# Mutating a minibinder against a KTSC domain-containing protein

The target is a KTSC domain-containing protein from Verrucomicrobiota.

Target sequence: MWRFPSIALAAGLLLAAATIQADPATAPEPVSVISHIKRVPVESTALASVGYSKHLHALEIEFRNGAIYRYLEVDPSAHRELMNAKSKARYYDENIRKKYRSVHVRRQSE

Starting binder sequence: SLEEQQFLFFLWLEDVRESDDVEVKKRFHRERMALFTAALTNPAFSPEQKRLIEKLRSMLQSVPPDDIAATKEFIVKFAITLNDFRKAAAAAQ

Co-folded model of the target and the binder:
């Protein structure tokens, strides 16, 4: 059951979404990973890019808020269904977010 | 958490974008125009943040409130614009 934010709360969320940064010096909870997974941009309001490694059975998702998560033990079928979903954000929320263990991945600079 | 609240905001945007109900989109348009306008006079926002808000308001102002397709397009651009602003701020550090 969702309540839409009031004008003041919505302004705060807009500010947070626009200005929040992962600061590597002060936010150590993201971890570096050994393997790189190539991600492709997706058309979604919540997801920015998605990648999958058949070798690792790992699904990696970049969110519009800047966070990157890698989901473990994910079958290729779940990646295929995610990429084919009308709403990728809704598919993620219903089928991935709570089902698979995940790692908060450190963003790599270029 | 703040991270979860941000995800839920973007998920809400997705719900609005996917709704076929024109009244949901009209309400979105009206409420976002009011939010942007109020934010421009709020001293808590920096000049850079106010420039972003002005850009978003200008984009939305060009969208007819009952145009479902144009509203869907705005919502995607809105999410991309917020993410681009975040990336640019991170790169400046």
């Amino acid at each position: 059951m969702w309540r839409f934010p009031s004008i003041a709360l919505a302004a705060g969320l807009l500010l947070a979404a626009a200005t929040i940064q992962a600061d590597p010096a002060t936010a150590p909870e993201p971890v570096s990973v050994i393997s790189h997974i190539k991600r492709v941009p997706v058309e979604s309001t919540a997801l920015a890019s998605v990648g999958y490694s058949k070798h690792l059975h790992a699904l990696e998702i970049e969110f519009r808020n800047g966070a990157i998560y890698r989901y473990l033990e994910v079958d290729p079928s779940a990646h295929r269904e995610l990429m084919n979903a009308k709403s990728k954000a809704r598919y993620y929320d219903e089928n991935i977010r709570k089902k698979y263990r995940s790692v908060h991945v450190r963003r790599q600079s270029e | 958490s703040l991270e979860e609240q941000q995800f839920l905001f973007f998920l809400w945007l997705e719900d609005v974008r996917e709704s076929d109900d024109v009244e949901v989109k009209k309400r979105f348009h009206r409420e976002r125009m009011a939010l942007f306008t109020a934010a421009l006079t709020n001293p808590a926002f920096s000049p850079e943040q106010k420039r972003l808000i002005e850009k978003l308001r200008s984009m939305l102002q060009s969208v007819p409130p009952d145009d479902i397709a144009a509203t869907k397009e705005f919502i995607v651009k809105f999410a991309i614009t917020l993410n681009d602003f975040r990336k640019a701020a991170a790169a400046a550090q």

All structures and binding outcomes here are computed predictions, not measurements.

## Trial 1

Q: Is the Phe7Tyr variant predicted to bind the target less well than its parent, the starting design?

A: No; better binding is predicted. The start has no reliable placement on the target. Now Tyr7, in the binder's first helix, rests against target Tyr92 and Arg97 and hydrogen-bonds to Asp93. The added hydroxyl may help settle the ring at this partly polar site, though that need not make the bond essential. This variant becomes the parent.

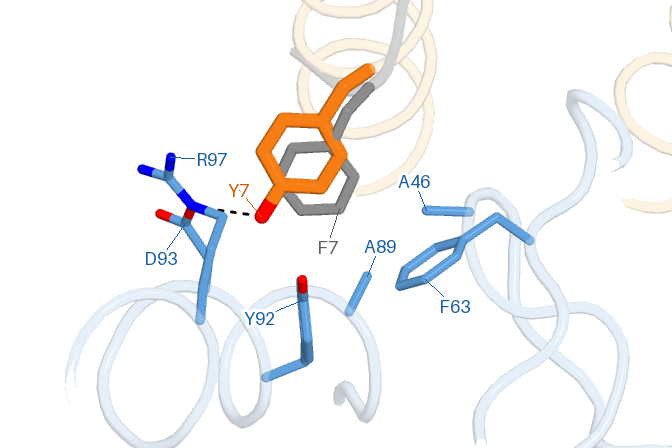
Phe7Tyr, with the old side chain gray, the new one orange and target residues, including Tyr92, Asp93 and Arg97, blue. In every panel, a dashed line is a polar contact in that particular model; some don't hold up in repeat predictions, and the text doesn't count them.

## Trial 2

Q: Does Phe9Val/Leu11Arg weaken or strengthen modelled binding to the target?

A: It weakens predicted binding, so the parent stays. In the parent's first helix, Phe9 meets target Leu13, and Leu11 meets target Ala89 and Asp93. The variant cannot be placed with confidence. Shrinking one hydrophobic side chain or putting a charge in place of the other could be responsible.

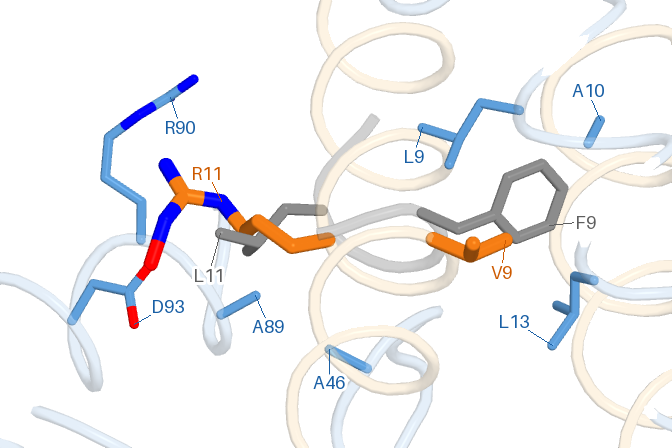
Phe9Val/Leu11Arg with target Leu13, Ala89, Arg90 and Asp93.

## Trial 3

Q: So if we introduce Leu2Gln/Tyr7Glu, does computed binding go down?

A: Yes, predicted binding drops sharply, and the parent stays. Binder Leu2 touches target Ala16 in the parent, and Tyr7 engages target Tyr92, Asp93 and Arg97, but the variant finds no convincing pose. Glutamate may be repelled by Asp93, although the two mutations are not separated here.

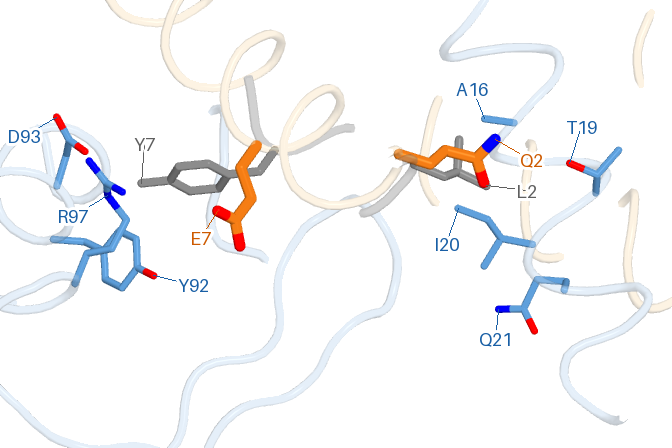
Leu2Gln/Tyr7Glu with target Ala16, Tyr92, Asp93 and Arg97.

## Trial 4

Q: How does Phe45Trp/Arg86Phe affect this binder compared with the parent?

A: It is predicted to outperform the parent by a wide margin. Trp45, in a binder loop, lies against target Leu14, Leu15 and Ala18, as phenylalanine does. In the fourth helix, Phe86 gives up arginine's hydrogen bond to the target Asn65 backbone, keeps contact with Ile20 and Asn65, and adds Ala17.

The pose shifts: binder Asn83 gains a hydrogen bond to the target Arg64 backbone, while binder Glu14 stops leaning on target Ser87. Better coverage of the target's hydrophobic helix is a plausible reason for the gain, but neither mutation can be credited alone. Both are carried forward.

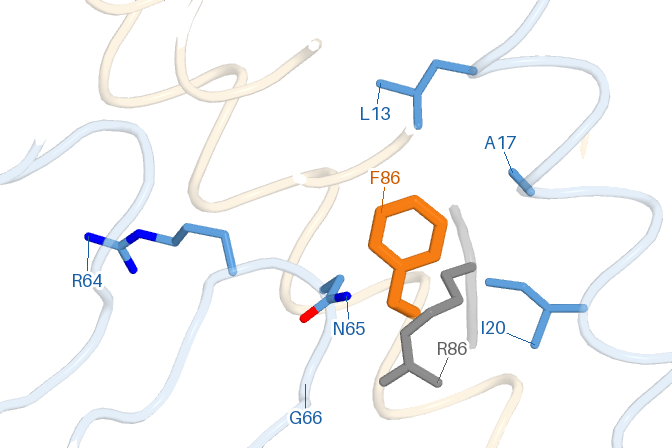
Arg86Phe with target Ala17, Ile20 and Asn65.

## Trial 5

Q: Would the Phe10Leu variant be expected to bind less well than the parent?

A: Yes, weaker binding is predicted. Phe10, in the binder's first helix, nestles among target Thr45, Ala46, Arg64 and Asn65. Leucine keeps the backbone hydrogen bond to Thr45 but no longer reaches Asn65. The binder shifts, gaining contacts through its Glu3 and Tyr7 but losing the hydrogen bonds from its Gln6 and Asn83. The broad ring probably fills this site better. The parent stays.

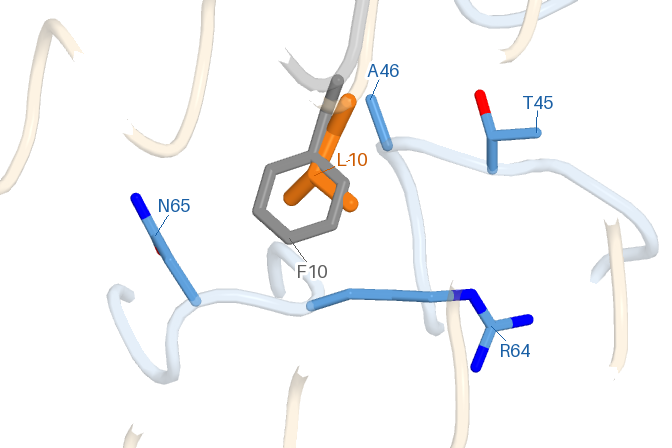
Phe10Leu with target Thr45, Ala46, Arg64 and Asn65.

## Trial 6

Q: Does Phe10Leu/Glu31Trp weaken or strengthen modelled binding?

A: It greatly weakens predicted binding, and neither mutation is kept. In the binder's second helix, Glu31 touches target Ile7, whereas Trp31 spreads over Phe4, Pro5, Ile7 and Ala10 and hydrogen-bonds to the Pro5 backbone. Yet the pose moves, and binder Leu10 loses target Thr45 as well as Asn65. Since this fares worse than Phe10Leu alone, the bulky tryptophan may win its contacts at the expense of the fit elsewhere.

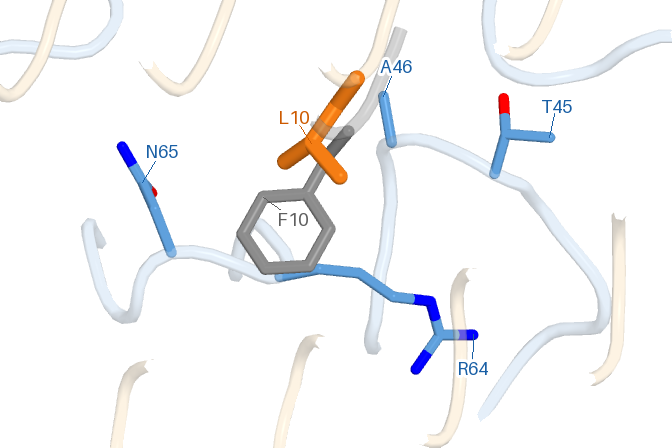
Phe10Leu in the double mutant, with target Thr45, Ala46, Arg64 and Asn65.

## Trial 7

Q: So if we introduce Leu13Val into the binder, does computed binding go down?

A: Yes, it falls steeply in the prediction. The binder's Leu13, in the first helix, sits against target Thr45; with valine, no dependable pose emerges. Valine is shorter and less comfortable in a helix, and either property could matter. The parent stays.

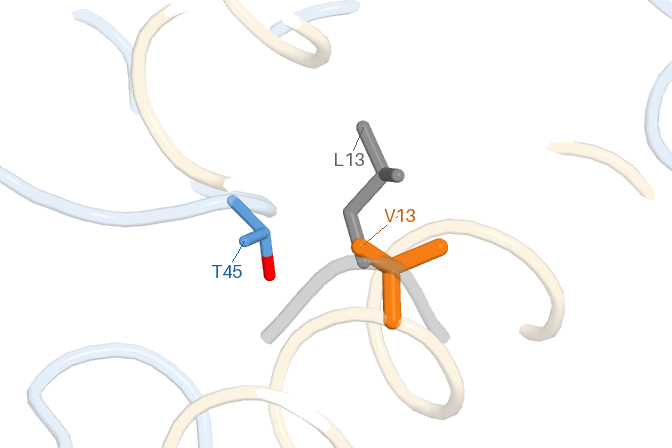
Leu13Val with target Thr45.

## Trial 8

Q: How does Asn83His compare with the parent?

A: It is predicted to outperform the parent. Asn83, in the binder's fourth helix, touches target Arg64 and hydrogen-bonds to its backbone. Histidine still lies against Arg64, but adds contact with target Ala48 and bonds to Glu62 instead. A ring offering both a flat face and polar nitrogens seems well suited to this mixed surface. His83 is carried forward.

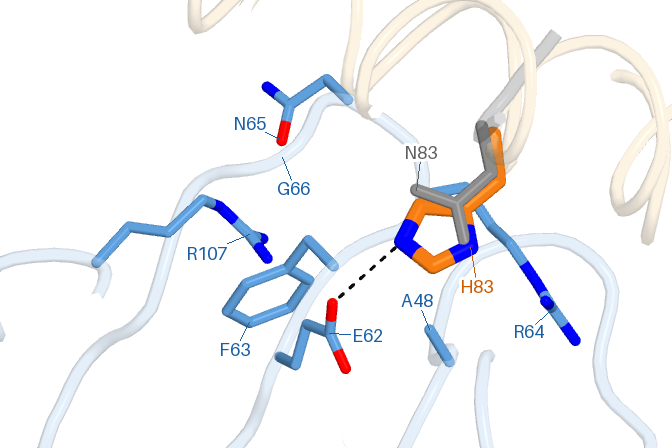
Asn83His with target Ala48, Glu62 and Arg64.

## Trial 9

Q: Would the Leu82Phe variant be expected to bind less well than the parent?

A: Yes, much weaker binding is predicted. Leu82, in the binder's fourth helix, only grazes target Leu14, and phenylalanine only grazes Ala16. The pose shifts, however, and binder Leu2, Phe9 and Trp12 lose target Ala16, Leu13 and Phe4, respectively. Perhaps the larger ring disturbs how the binder's own helices fit together. The parent stays.

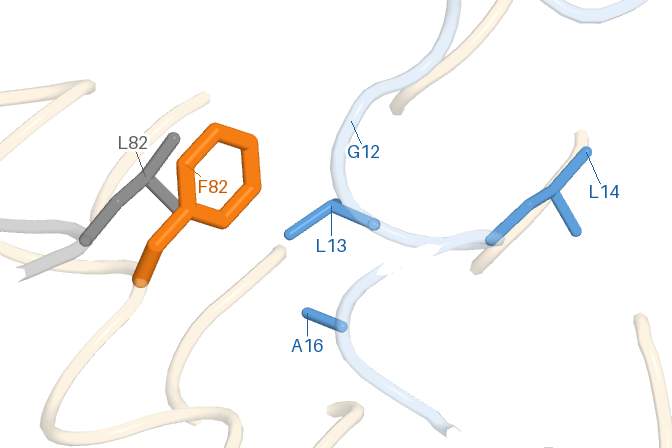
Leu82Phe with target Leu14 and Ala16.

## Trial 10

Q: Does Glu31Gln weaken or strengthen modelled binding?

A: Neither; predicted binding is steady. Binder Glu31 touches target Ile7, while glutamine finds no lasting partner, and binder Leu2 also lets go of target Ala16. Those contacts, and the charge at position 31, appear dispensable. The mutation is not adopted.

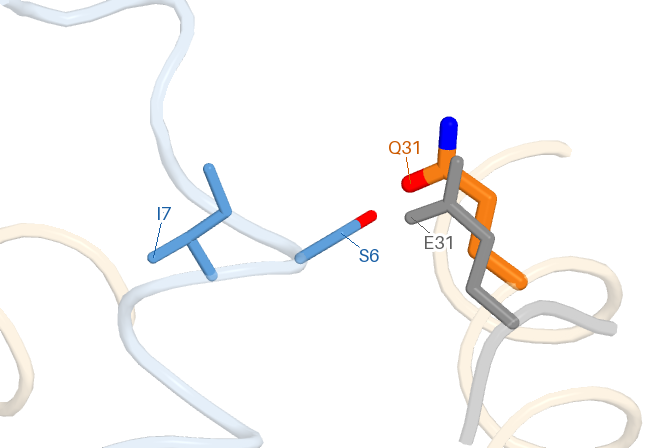
Glu31Gln with target Ser6 and Ile7.

## Trial 11

Q: So if we introduce Trp12Arg, does computed binding go down?

A: Yes, a large drop is predicted. Trp12, in the binder's first helix, lies against target Phe4, and the arginine variant has no trustworthy placement. A flexible, charged side chain is probably a poor substitute for the aromatic surface, whether against the target or within the binder. The parent stays.

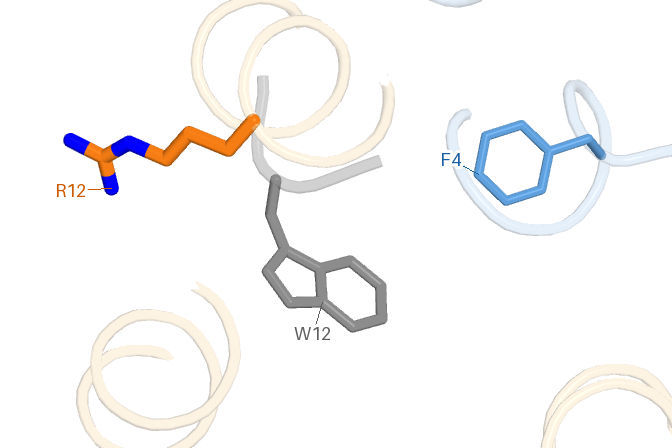
Trp12Arg with target Phe4.

## Trial 12

Q: How does Arg32Gln affect this binder compared with the parent?

A: It is expected to roughly match the parent, which stays. Arg32, in the binder's second helix, merely brushes target Ile7 and Ala10, and glutamine brushes Ala8. As the pose shifts, binder Phe9 trades target Leu13 for Ala11, and binder Trp12 trades target Phe4 for Trp2. Such like-for-like exchanges may balance out.

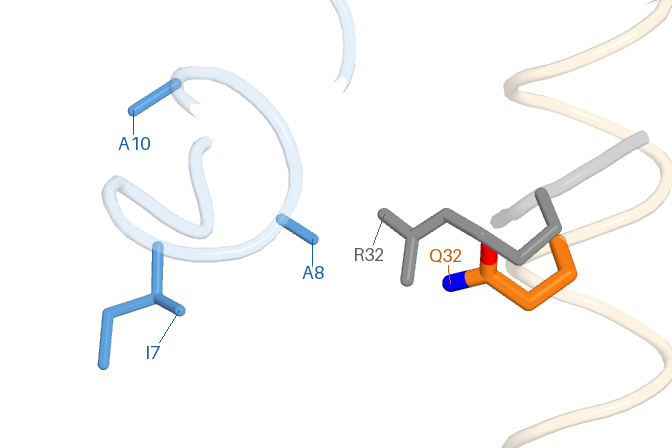
Arg32Gln with target Ile7, Ala8 and Ala10.

## Trial 13

Q: Is the Glu31Pro variant predicted to bind less well than the parent?

A: Yes, far weaker binding is expected. Proline loses the contact with target Ile7, but glutamine does so harmlessly. The likelier cause is that proline, lacking a backbone amide hydrogen, distorts the second helix. Binder Leu2, Glu18 and His83 also lose target Ala16, Ser87 and Ala48, respectively. The parent stays.

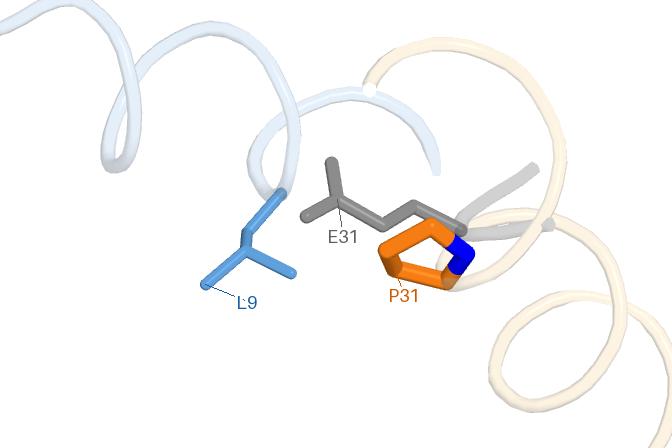
Glu31Pro with target Leu9, the old binder overlaid on the new pose.

## Trial 14

Q: Does Phe86Pro weaken or strengthen modelled binding?

A: It weakens predicted binding severely. Binder Phe86 contacts target Ala17 and Asn65, whereas proline meets Thr19. In the shifted pose, binder Gln6 and Trp45 gain contacts while Leu2, Phe9 and Trp12 lose theirs. Removing the ring and straining the fourth helix may both contribute. The parent stays.

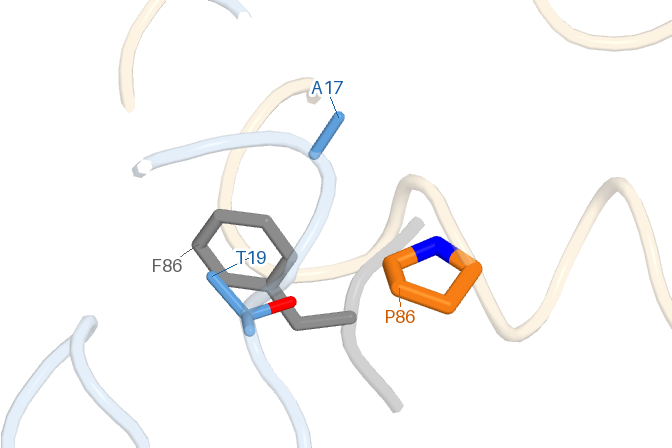
Phe86Pro with target Ala17 and Thr19, the old binder overlaid on the new pose.

## Trial 15

Q: So if we introduce Tyr7Trp, does predicted binding go down?

A: Yes, computed binding drops a long way. Like tyrosine, binder Trp7 touches target Tyr92 and hydrogen-bonds to Asp93; it leaves Arg97 and reaches Ala46 and Phe63. The pose shifts, and although binder Glu14 gains a bond to the target Thr45 backbone, binder Leu2, Glu3 and Trp12 lose contacts. The larger ring may push the helix out of position. The parent stays.

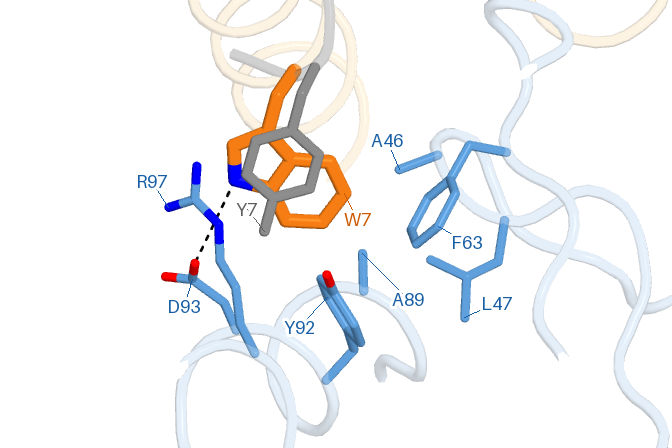
Tyr7Trp with target Ala46, Phe63, Tyr92, Asp93 and Arg97.

## Trial 16

Q: How does Tyr7Val/Gln93Leu compare with the parent?

A: It is predicted to do about as well, and the parent stays. Binder Val7 touches target Phe63 in place of Tyr92, Asp93 and Arg97. At the binder's tail, Gln93 skims target Gln21, while leucine has no consistent contact.

In the altered pose, binder Phe10 loses its backbone bond to target Thr45, and binder Glu3 leaves target Tyr69 to touch Ala67 and hydrogen-bond with Asn65 and His104. These gains may compensate, so the bond to target Asp93 appears replaceable, at least in this double mutant.

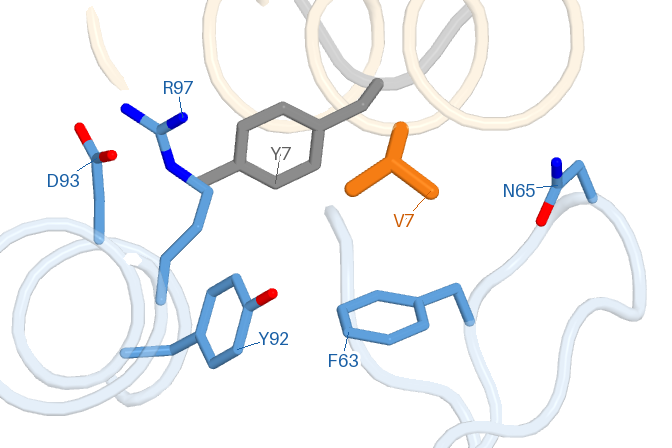
Tyr7Val with target Phe63, Tyr92, Asp93 and Arg97.

## Trial 17

Q: Would the Leu2Asn variant be expected to bind less well than the parent?

A: No, comparable binding is predicted. Leu2, at the start of the binder's first helix, rests on target Ala16, while asparagine only just reaches Thr19 and Asp23. Binder Trp12 and Glu31 also lose target Phe4 and Ile7, suggesting that these contacts contribute little. The parent stays.

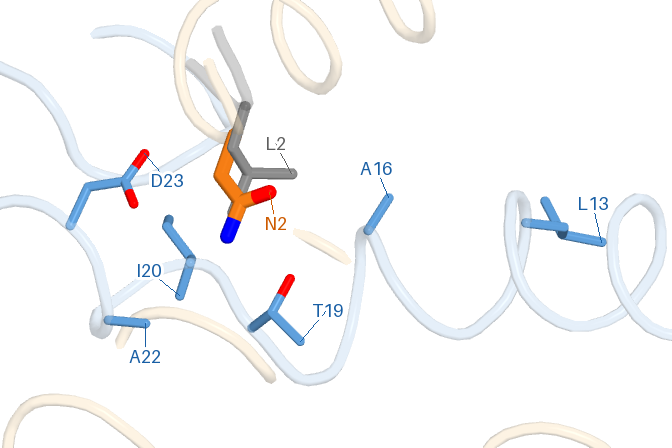
Leu2Asn with target Ala16, Thr19 and Asp23.

## Trial 18

Q: Does Glu18Asp/Leu82Phe weaken or strengthen modelled binding?

A: It greatly weakens predicted binding, and the parent stays. In the parent, first-helix Glu18 contacts target Ser87 and Leu82 grazes target Leu14; the variant has no credible pose. Leu82Phe is very damaging by itself, so we cannot say what shortening the acid at position 18 costs.

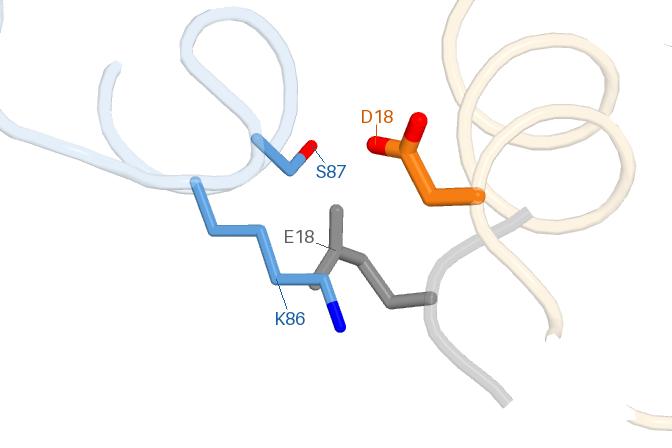
Glu18Asp with target Lys86 and Ser87.

## What this target wants from a binder

The best design is the one from trial 8. It carries Phe7Tyr/Phe45Trp/Asn83His/Arg86Phe and is predicted to bind far better than the start, with a confidently modelled interface.

Final binder sequence: SLEEQQYLFFLWLEDVRESDDVEVKKRFHRERMALFTAALTNPAWSPEQKRLIEKLRSMLQSVPPDDIAATKEFIVKFAITLHDFFKAAAAAQ

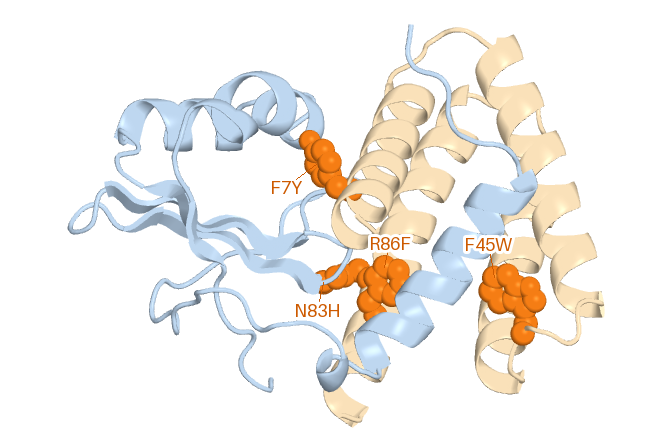
The final complex, with the target pale blue, the binder pale orange and side chains that differ from the start as orange spheres.

The predictions favor a first helix rich in aromatic and hydrophobic side chains: phenylalanine at 10 among target Thr45, Ala46, Arg64 and Asn65, leucine at 13 against Thr45, and tryptophan rather than arginine at 12, although its contact with target Phe4 appears expendable. Binder Phe9 and Leu11, tested only together, are worth keeping. Position 7 favors tyrosine beside target Tyr92, Asp93 and Arg97 over phenylalanine or tryptophan, though valine is tolerated alongside Gln93Leu.

In the fourth helix, the predictions favor a polar ring, histidine, at 83, facing target Glu62 and Arg64. As a pair, they favor the aromatic binder residues Trp45 and Phe86 along the target's leucine- and alanine-rich helix.

Binder positions 2, 31 and 32 accept neutral polar side chains with little predicted change. The predictions argue against proline at helical positions 31 and 86, extra bulk at 7, 82 and probably 31, smaller side chains at 10 and 13, and probably an acid facing target Asp93. New contacts at a mutated residue are not enough; the favored mutations also suit the fit of the whole binder.